Designing a nanobody against a PA14 domain-containing protein

The target was a PA14 domain-containing protein from Hyphomicrobiales, and the binder was a 122-residue nanobody. No experimental measurements were used; all structures and binding effects are computational predictions.

Target sequence: MHRRHAIIALCTLLAAPLSAAAQTPIAGLKPADPQPTADKLAAGLAVNYHFDFTTNISKLNENGKTVGAPITHLEWDMGSGKVLTSDKDDGVQAHIFGFIRFPAPGTYVFEVNSNDGVRLEIGGKKIWEDGDVHADRLSPAIPVAVPSAGLYPIKILYFERKNTATLEVFWALPGGKRSSIPADAIVHLKR

Starting nanobody: EVQLQASGGGFVQPGGSLRLSCAASGSISSILLVGWFRQAPGKEREFVSAIKTTRSGRSYYADSVKGRFTISRDNSKNTVYLQMNSLRAEDTATYYCAPVGPSSLRAEGDYWGQGTQVTVSS

In silico complex, binder last:
């Protein structure tokens, strides 16, 4: 007696192999609309300060009443000294704002080194947040899709609690390596 | 990928000086911190000094070398230097340069190259 075995066709769903991930660029950045004209702009980013201690970016007071001198570069390694353009060493909460100029469309790569907490937003999108108390800590490489050349809103929320302070923001142009964000890439509306 | 190459070692008497060079194969500013490390035979590799390549140029020193060693950089030459003064026998080691993480001052990556030998003896 030969039993005929029925061949059951097993449809195996072959999952495509997950490639080791290239990070998907942050997309949907909105340029300033209308684009501010040069006669309405001043060099550097505007800043408002609130002087009190915090331990997390979510508790930062964005409506600080002290207008600071403009932030003319984004590479602040302050040691135990004064925080940014303020006259305080400790207990500083900064709302930094204005525009960043991208010279061309494409995928830029951002990195942020912070001590203490930071949030970076560009074109209405959160690029990075490391919002607790910590020593110098460098973000991963963050790819950001820039749809067009021009000015984009930028917001940096930053606080320093005690001891040393660091706020450094770097970019790589499309196809380029990490570099400084040049001073002429950061502007704000005249106040 | 930017490669770092140490050079400038040699033989020197105690109290003498040497200047080491760490040359990058490309733009050194693409490396946030460049550090010097040393390893004597039979000992673990140890941190010596580091410098930021960024605007601040902040430098860091192991306690054992503070006041005797000076780190510097020339970004236009893509090179970091270690000026070693008042050398002591315990400074005898192979010296390496490597990229450094900002939080820990630890070397990043696994490749160290051949290094450069510094020998301090009377």
């Amino acid at each position: 007696m030969h039993r005929r075995h029925a061949i059951i066709a097993l449809c195996t769903l072959l999952a495509a192999p997950l490639s080791a991930a290239a990070q998907t660029p942050i997309a949907g950045l909105k340029p300033a609309d209308p684009q501010p004209t040069a006669d309405k702009l001043a060099a550097g980013l505007a800043v408002n300060y609130h002087f009190d201690f915090t331990t997390n970016i979510s508790k930062l007071n964005e409506n600080g009443k002290t207008v600071g001198a403009p932030i003319t570069h984004l590479e602040w390694d302050m040691g135990s000294g004064k925080v940014l353009t303020s006259d305080k060493d400790d207990g500083v909460q900064a709302h930094i704002f204005g525009f960043i100029r991208f010279p061309a469309p494409g995928t830029y790569v951002f990195e942020v080194n912070s001590n203490d907490g930071v949030r970076l937003e560009i074109g209405g999108k959160k690029i990075w947040e490391d919002g607790d108390v910590h020593a110098d800590r460098l973000s991963p490489a963050i790819p950001v899709a820039v749809p067009s050349a021009g000015l984009y809103p930028i917001k940096i929320l930053y606080f320093e609690r005690k001891n040393t302070a660091t706020l450094e923001v770097f970019w790589a142009l499309p196809g380029g390596k990490r570099s400084s964000i040049p001073a002429d890439a950061i502007v704000h509306l005249k106040r | 990928e930017v490669q770092l190459q140490a050079s400038g070692g040699g033989f020197v008497q105690p109290g003498g000086s040497l200047r080491l060079s760490c040359a990058a194969s490309g733009s050194i500013s693409s490396i946030l911190l460049v550090g010097w490390f040393r390893q004597a035979p039979g000992k673990e590799r140890e941190f010596v000094s580091a410098i930021k390549t960024t605007r601040s140029g902040r430098s860091y020193y192991a306690d054992s070398v503070k006041g005797r060693f000076t780190i510097s950089r020339d970004n236009s030459k893509n090179t970091v230097y270690l000026q070693m003064n008042s050398l002591r026998a315990e400074d005898t080691a192979t010296y390496y340069c490597a990229p450094v993480g900002p939080s820990s001052l630890r070397a990043e990556g696994d490749y160290w190259g051949q290094g450069t030998q510094v020998t301090v003896s009377s």

Residues are numbered sequentially along each chain, without an antibody numbering scheme. The starting design touched the target with all three binding loops. In CDR1, S30 lay against target K177 and hydrogen-bonded through its backbone to R178, while L32 rested on L138 and F170. In CDR2, K52 formed salt bridges with target D77 and E168, T54 touched F170, R55 engaged H73 and E75, and S56 and R58 converged on D77. In CDR3, S103 hydrogen-bonded to the backbone of target D136. Every substitution below was made in the nanobody, on the running best, initially this design.

(1) With S29R and L32F engineered in, the target was predicted to find the nanobody an essentially unchanged partner. S29 had only grazed target R178, whereas arginine formed a salt bridge with E75 and a hydrogen bond to S180. F32 kept target F170 but exchanged L138 for N113. The new contacts brought no net gain, and the starting design stayed.

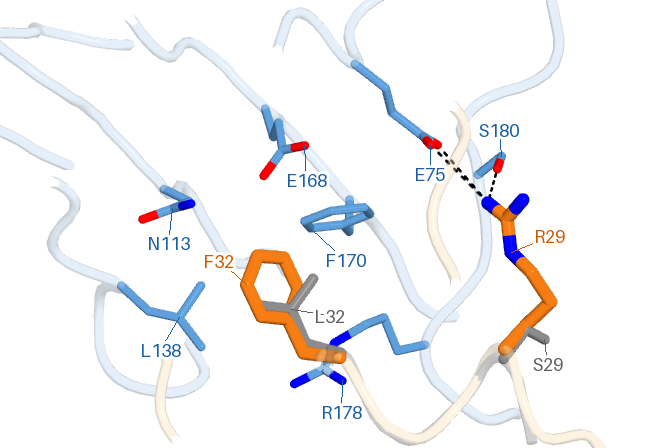
S29R and L32F near target E75, L138, F170 and S180, with old side chains gray, new ones orange and target residues blue. Here and below, any dashes link polar atoms that lie close in one sampled model; the text goes by what most predictions agree on, which may be fewer bonds.

(2) Judged against the running best, the L33A and K52R variant had a looser predicted hold. Position 33 made no steady target contact either way. R52 kept lysine's salt bridges to target D77 and E168 and added D136, but the pose shifted. The bulkier arginine may have fitted less well, or alanine may have given CDR1 less support.

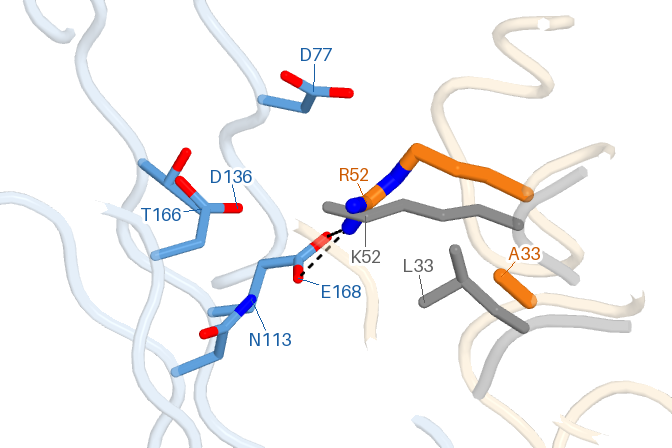
K52R and L33A, with target D77, D136 and E168.

(3) K52S with S104T made the nanobody a far poorer binder in the prediction, and it could not be placed reliably on the target. S104 had made no steady contact, whereas K52 had paired with target D77 and E168. Serine is short and uncharged, so losing those salt bridges was the likelier cause.

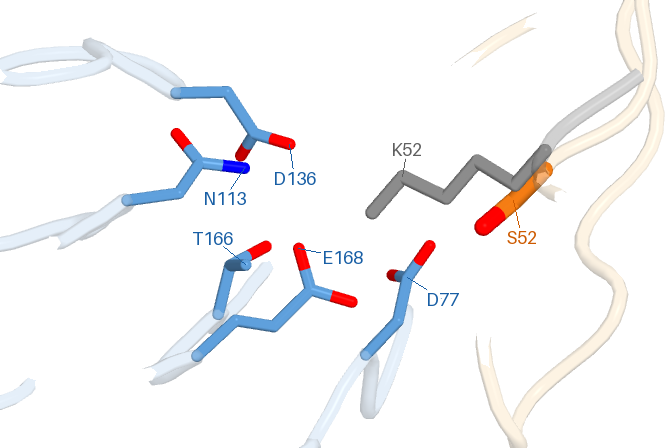
K52S beside target D77, D136 and E168.

(4) The next substitutions were L33I and P102V, and their computed effect was a tighter hold. Position 33 still made no steady contact. P102 had only skimmed the target, but valine settled against D136 and L138, plausibly improving nonpolar packing. The pose shifted: binder L32 gained target R178, while S30 left K177 and S103 lost its bond to D136. This variant became the running best.

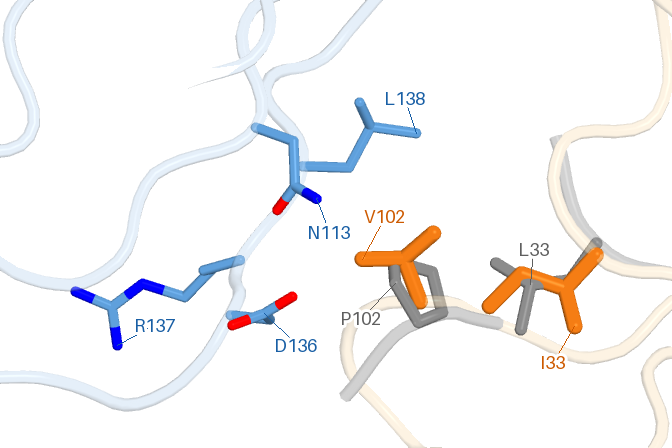
P102V and L33I, with target N113, D136, R137 and L138.

(5) Combining S29D, S56H, V102K and S103P was a large predicted setback, leaving no dependable binding pose. Binder S56 had lain against target D77, V102 against D136 and L138, and S103 had by now bonded to the L138 backbone. Lysine put a charge at a packing position, and proline could not donate a hydrogen bond, but no single cause could be identified.

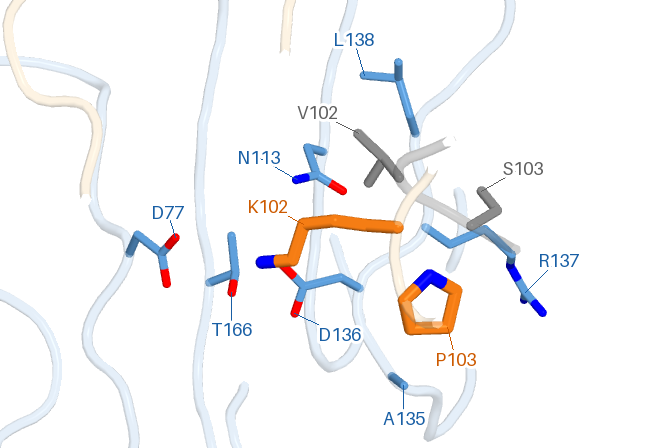
V102K and S103P near target D136, R137 and L138.

(6) Following S29W and R55N, predicted binding was greatly reduced. Tryptophan, like serine, merely brushed target R178. N55 kept the backbone hydrogen bond and contact with target E75 but lost arginine's grip on H73, and the pose shifted. Asparagine was probably too short to span both, although the bulky tryptophan may have contributed.

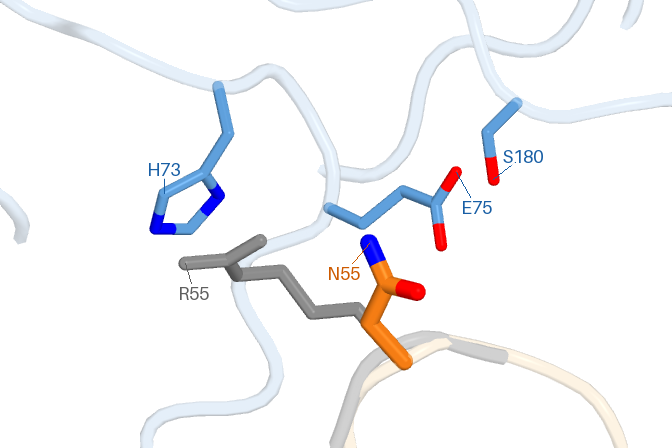
R55N beside target H73 and E75.

(7) Given S29Y and L32I, the nanobody was predicted to be a tighter partner. Where serine had scarcely reached the target, Y29 lay against E75, S179 and S180 and hydrogen-bonded to E75. I32 kept leucine's contacts with target L138, F170 and R178. Tyrosine, offering both a broad ring and a hydroxyl, was the likelier source of the gain. Both substitutions entered the running best.

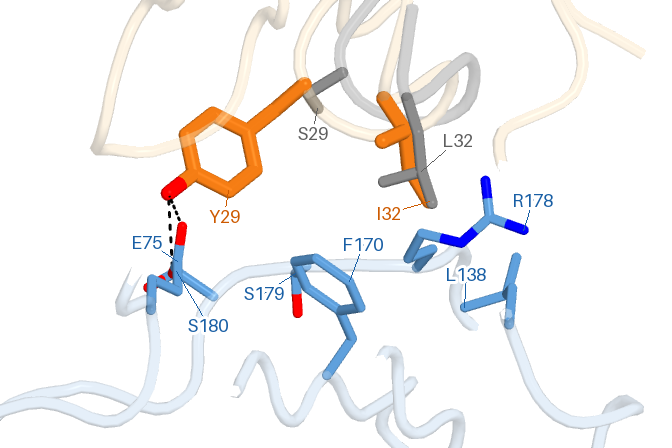
S29Y and L32I among target E75, L138, F170, R178, S179 and S180.

(8) The modelled hold of the K52N, T54N, R55Q and R58Y variant was far looser, and no credible pose emerged. The original residues had engaged target H73, E75, D77, E168 and F170. Removing CDR2's positive charges together probably left it ill matched to this acidic surface.

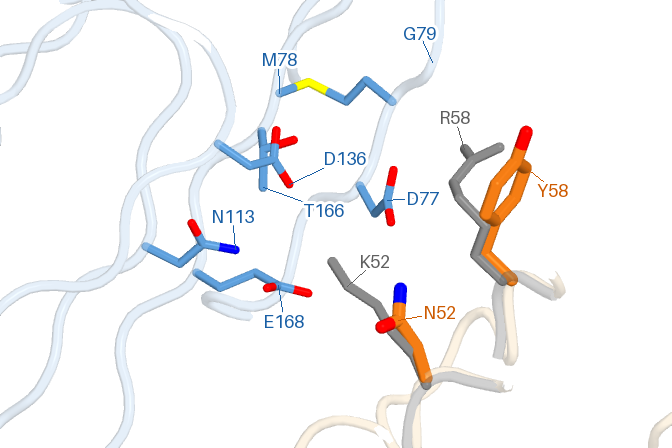
R58Y and K52N near target D77 and E168, with the variant laid onto the earlier design's pose.

(9) V100A with R106E gave a predicted binder equivalent to the running best. Neither position touched the target steadily, before or after, which may explain why even a charge reversal was tolerated. Binder S103 moved its backbone partner from target L138 to D136, V102 gained contact with D136, and S56 hydrogen-bonded to D77. The running best was unchanged.

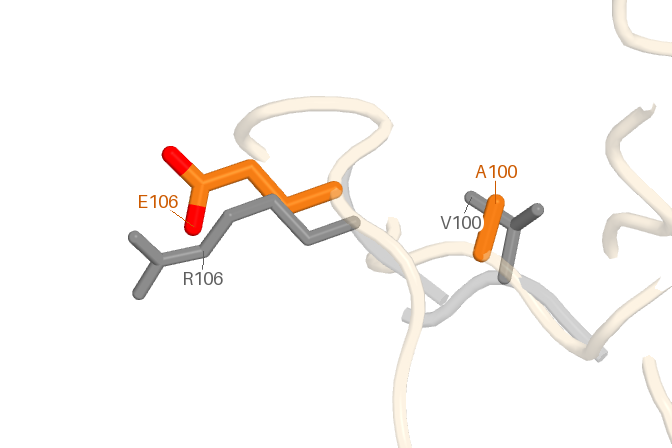
R106E and V100A, with no target residue close enough to be drawn.

(10) V100A was next paired with S104T, and the computed hold was neither appreciably tighter nor looser. Again both positions stayed clear of the target, and the same adjustments appeared at binder S56, V102 and S103. The shared V100A may have caused them, but neither substitution was kept.

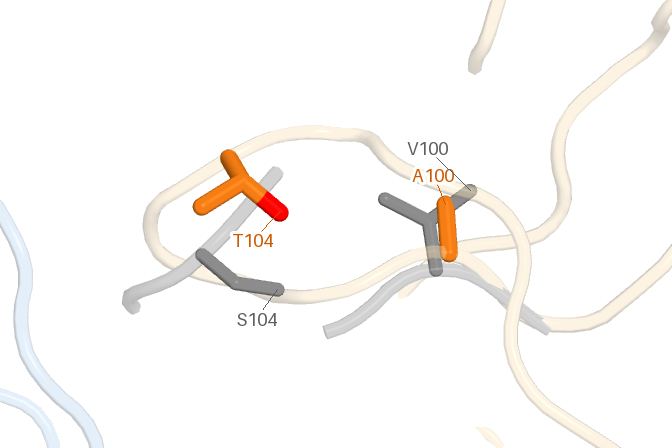
V100A and S104T, with the old binder laid onto the new pose and no target residue near enough to be drawn.

(11) Y29G with T54Y was a severe setback in the prediction, with no trustworthy placement. Glycine removed the ring that had covered target E75, S179 and S180, while tyrosine replaced a small threonine against F170. A small residue at 29 had served in earlier designs, so glycine's flexibility or crowding at 54 may also have mattered.

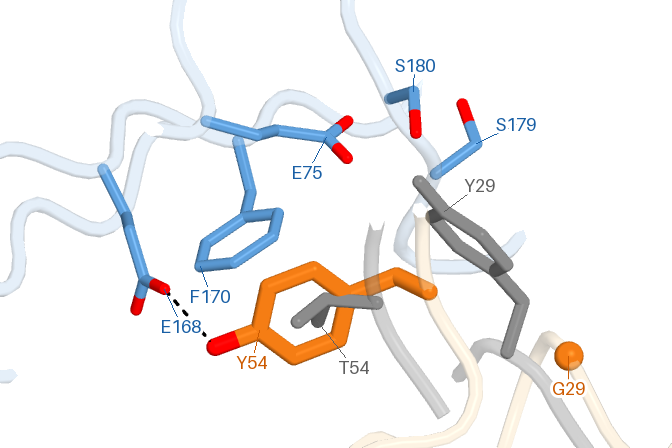
T54Y and Y29G near target E75, F170, S179 and S180.

(12) After I32L and T54F, predicted binding was about the same. Leucine kept isoleucine's contacts. F54 reached beyond target F170 to E75, R178 and S179, but the pose shifted and binder Y29 lost E75 and S179, gaining a backbone hydrogen bond to R178. The two rings apparently competed for one surface, and the variant was not adopted.

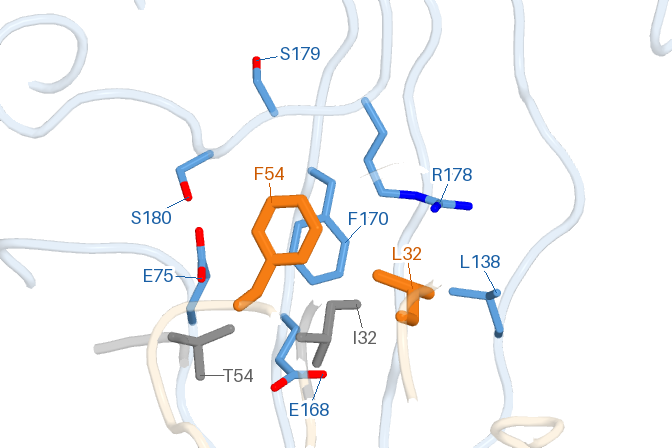
T54F and I32L among target E75, L138, F170, R178 and S179.

(13) With I32P and S103T, the target was expected to find the nanobody a looser partner. Proline retained target R178 but lost L138 and F170, and the pose shifted. T103 kept the bond to the target's L138 backbone and added contact with R137. Uncovering the hydrophobic patch probably outweighed that addition.

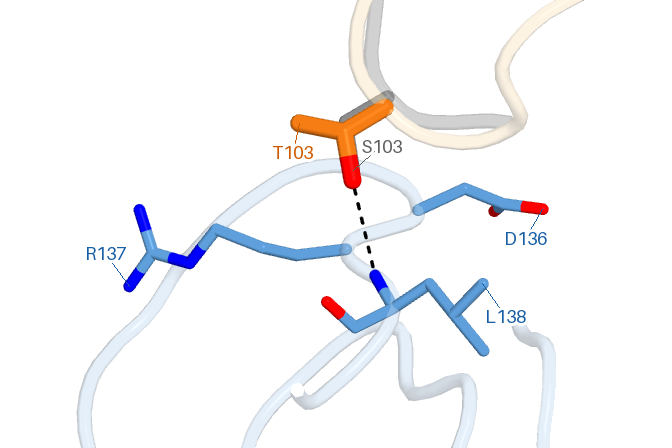
S103T beside target D136, R137 and L138, with the old binder laid onto the new pose.

(14) Against the running best, the S30D and S56H variant held more loosely in the model. D30 kept the backbone bond to target R178 and touched K177, without forming a salt bridge. Histidine lay against target D77 as serine had. Binder Y29 lost its packing against E75 but bonded to S180. These small changes did not clearly explain the decline.

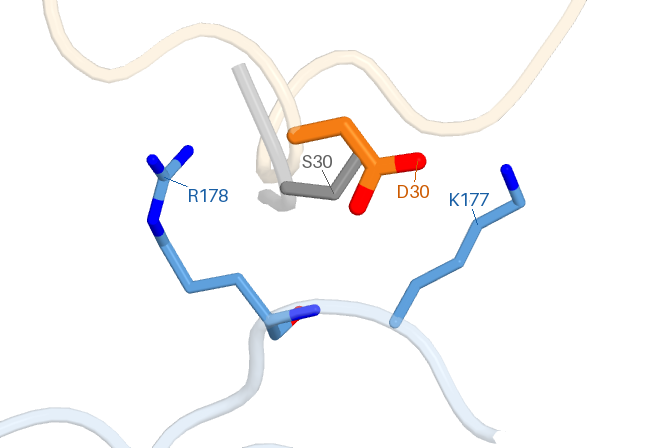
S30D beside target K177 and R178.

(15) S30Q, T54S, V102I and S103A together made a poorer predicted binder. Q30 added contact with target K177 and a bond to the R178 backbone, S54 bonded to E168, and I102 spread from L138 onto N113 and D136. However, A103 lost serine's hydrogen bond, and in the shifted pose binder I32 left F170 and Y29 no longer rested on E75. The lost packing may have counted for more than the additions.

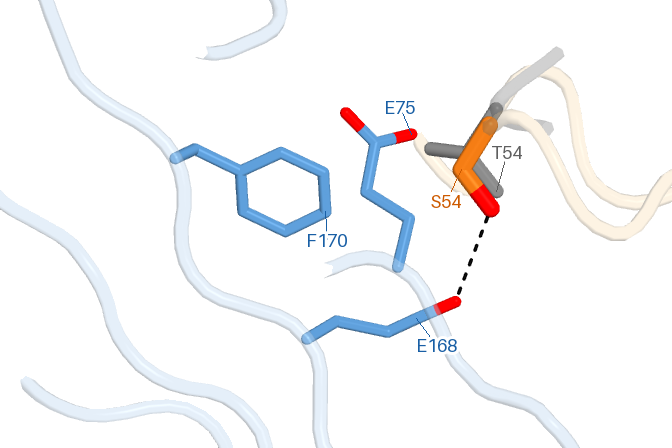
T54S beside target E75, E168 and F170.

(16) The substitutions R58G and S103M had a large computed effect, loosening the hold so that no reliable pose remained. R58 had gripped target D77 through both a salt bridge and a bond to its backbone, neither of which a glycine could reproduce in the same way. Methionine also replaced the small serine bonded to target L138, so either substitution could have been responsible.

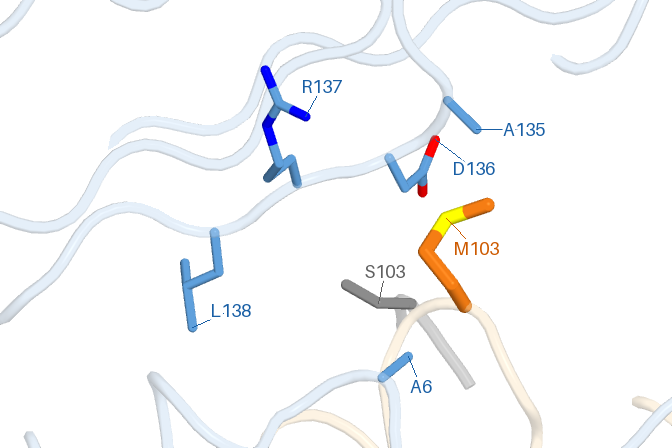
S103M near target D136, R137 and L138.

(17) The combination of I32F, V100A, G101D and E108L was a predicted improvement. F32 kept target L138, F170 and R178 and added N113, while the other substituted positions made no steady contact. Binder S30 regained K177, I31 formed a backbone bond to R178, and K52 added a salt bridge with D136, although R58 and S103 lost their bonds to the target backbone. Neither F32 nor A100 had yielded a gain in earlier combinations, so context or indirect effects on CDR3 probably contributed. All four substitutions were kept.

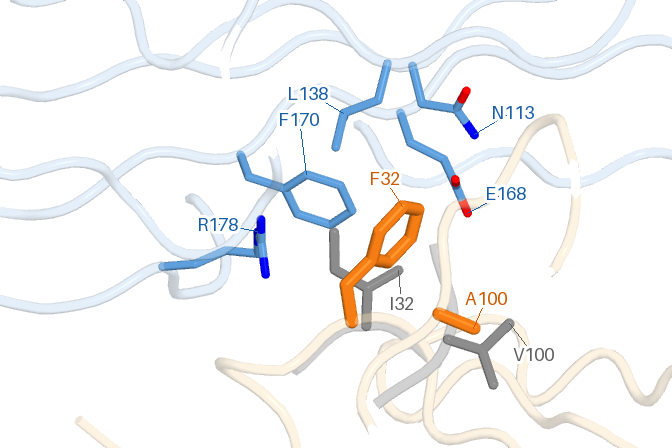
I32F and V100A, with target N113, L138, F170 and R178.

That variant was the best overall and was predicted to bind far better than the start, with a confidently modelled interface. It carried S29Y, L32F, L33I, V100A, G101D, P102V and E108L.

Final nanobody: EVQLQASGGGFVQPGGSLRLSCAASGSIYSIFIVGWFRQAPGKEREFVSAIKTTRSGRSYYADSVKGRFTISRDNSKNTVYLQMNSLRAEDTATYYCAPADVSSLRALGDYWGQGTQVTVSS

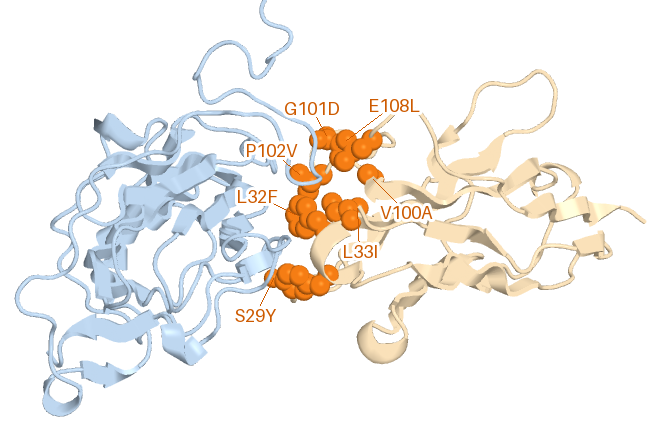
The final complex, with the target pale blue, the nanobody pale orange and side chains that differ from the start as orange spheres.

For this target, the predictions favor a positively charged CDR2 flanked by close packing. Binder K52 faced the acidic D77, D136 and E168, R55 spanned H73 and E75, and R58 paired with D77. Small residues at binder 54 and 56 sufficed against F170 and D77. In CDR1, the favored design used tyrosine at 29 across target E75, S179 and S180, backbone bonds from 30 and 31 to R178, and a sizeable hydrophobic residue at 32 over L138 and F170. In CDR3, valine at 102 suited the surface around target D136.

The predictions argue against removing the CDR2 charges, placing proline at 32 or glycine at 29, and putting lysine at 102 or proline or methionine at 103, although each was tested only alongside other substitutions. Extra contacts were not enough in themselves, particularly when they came at the expense of existing packing.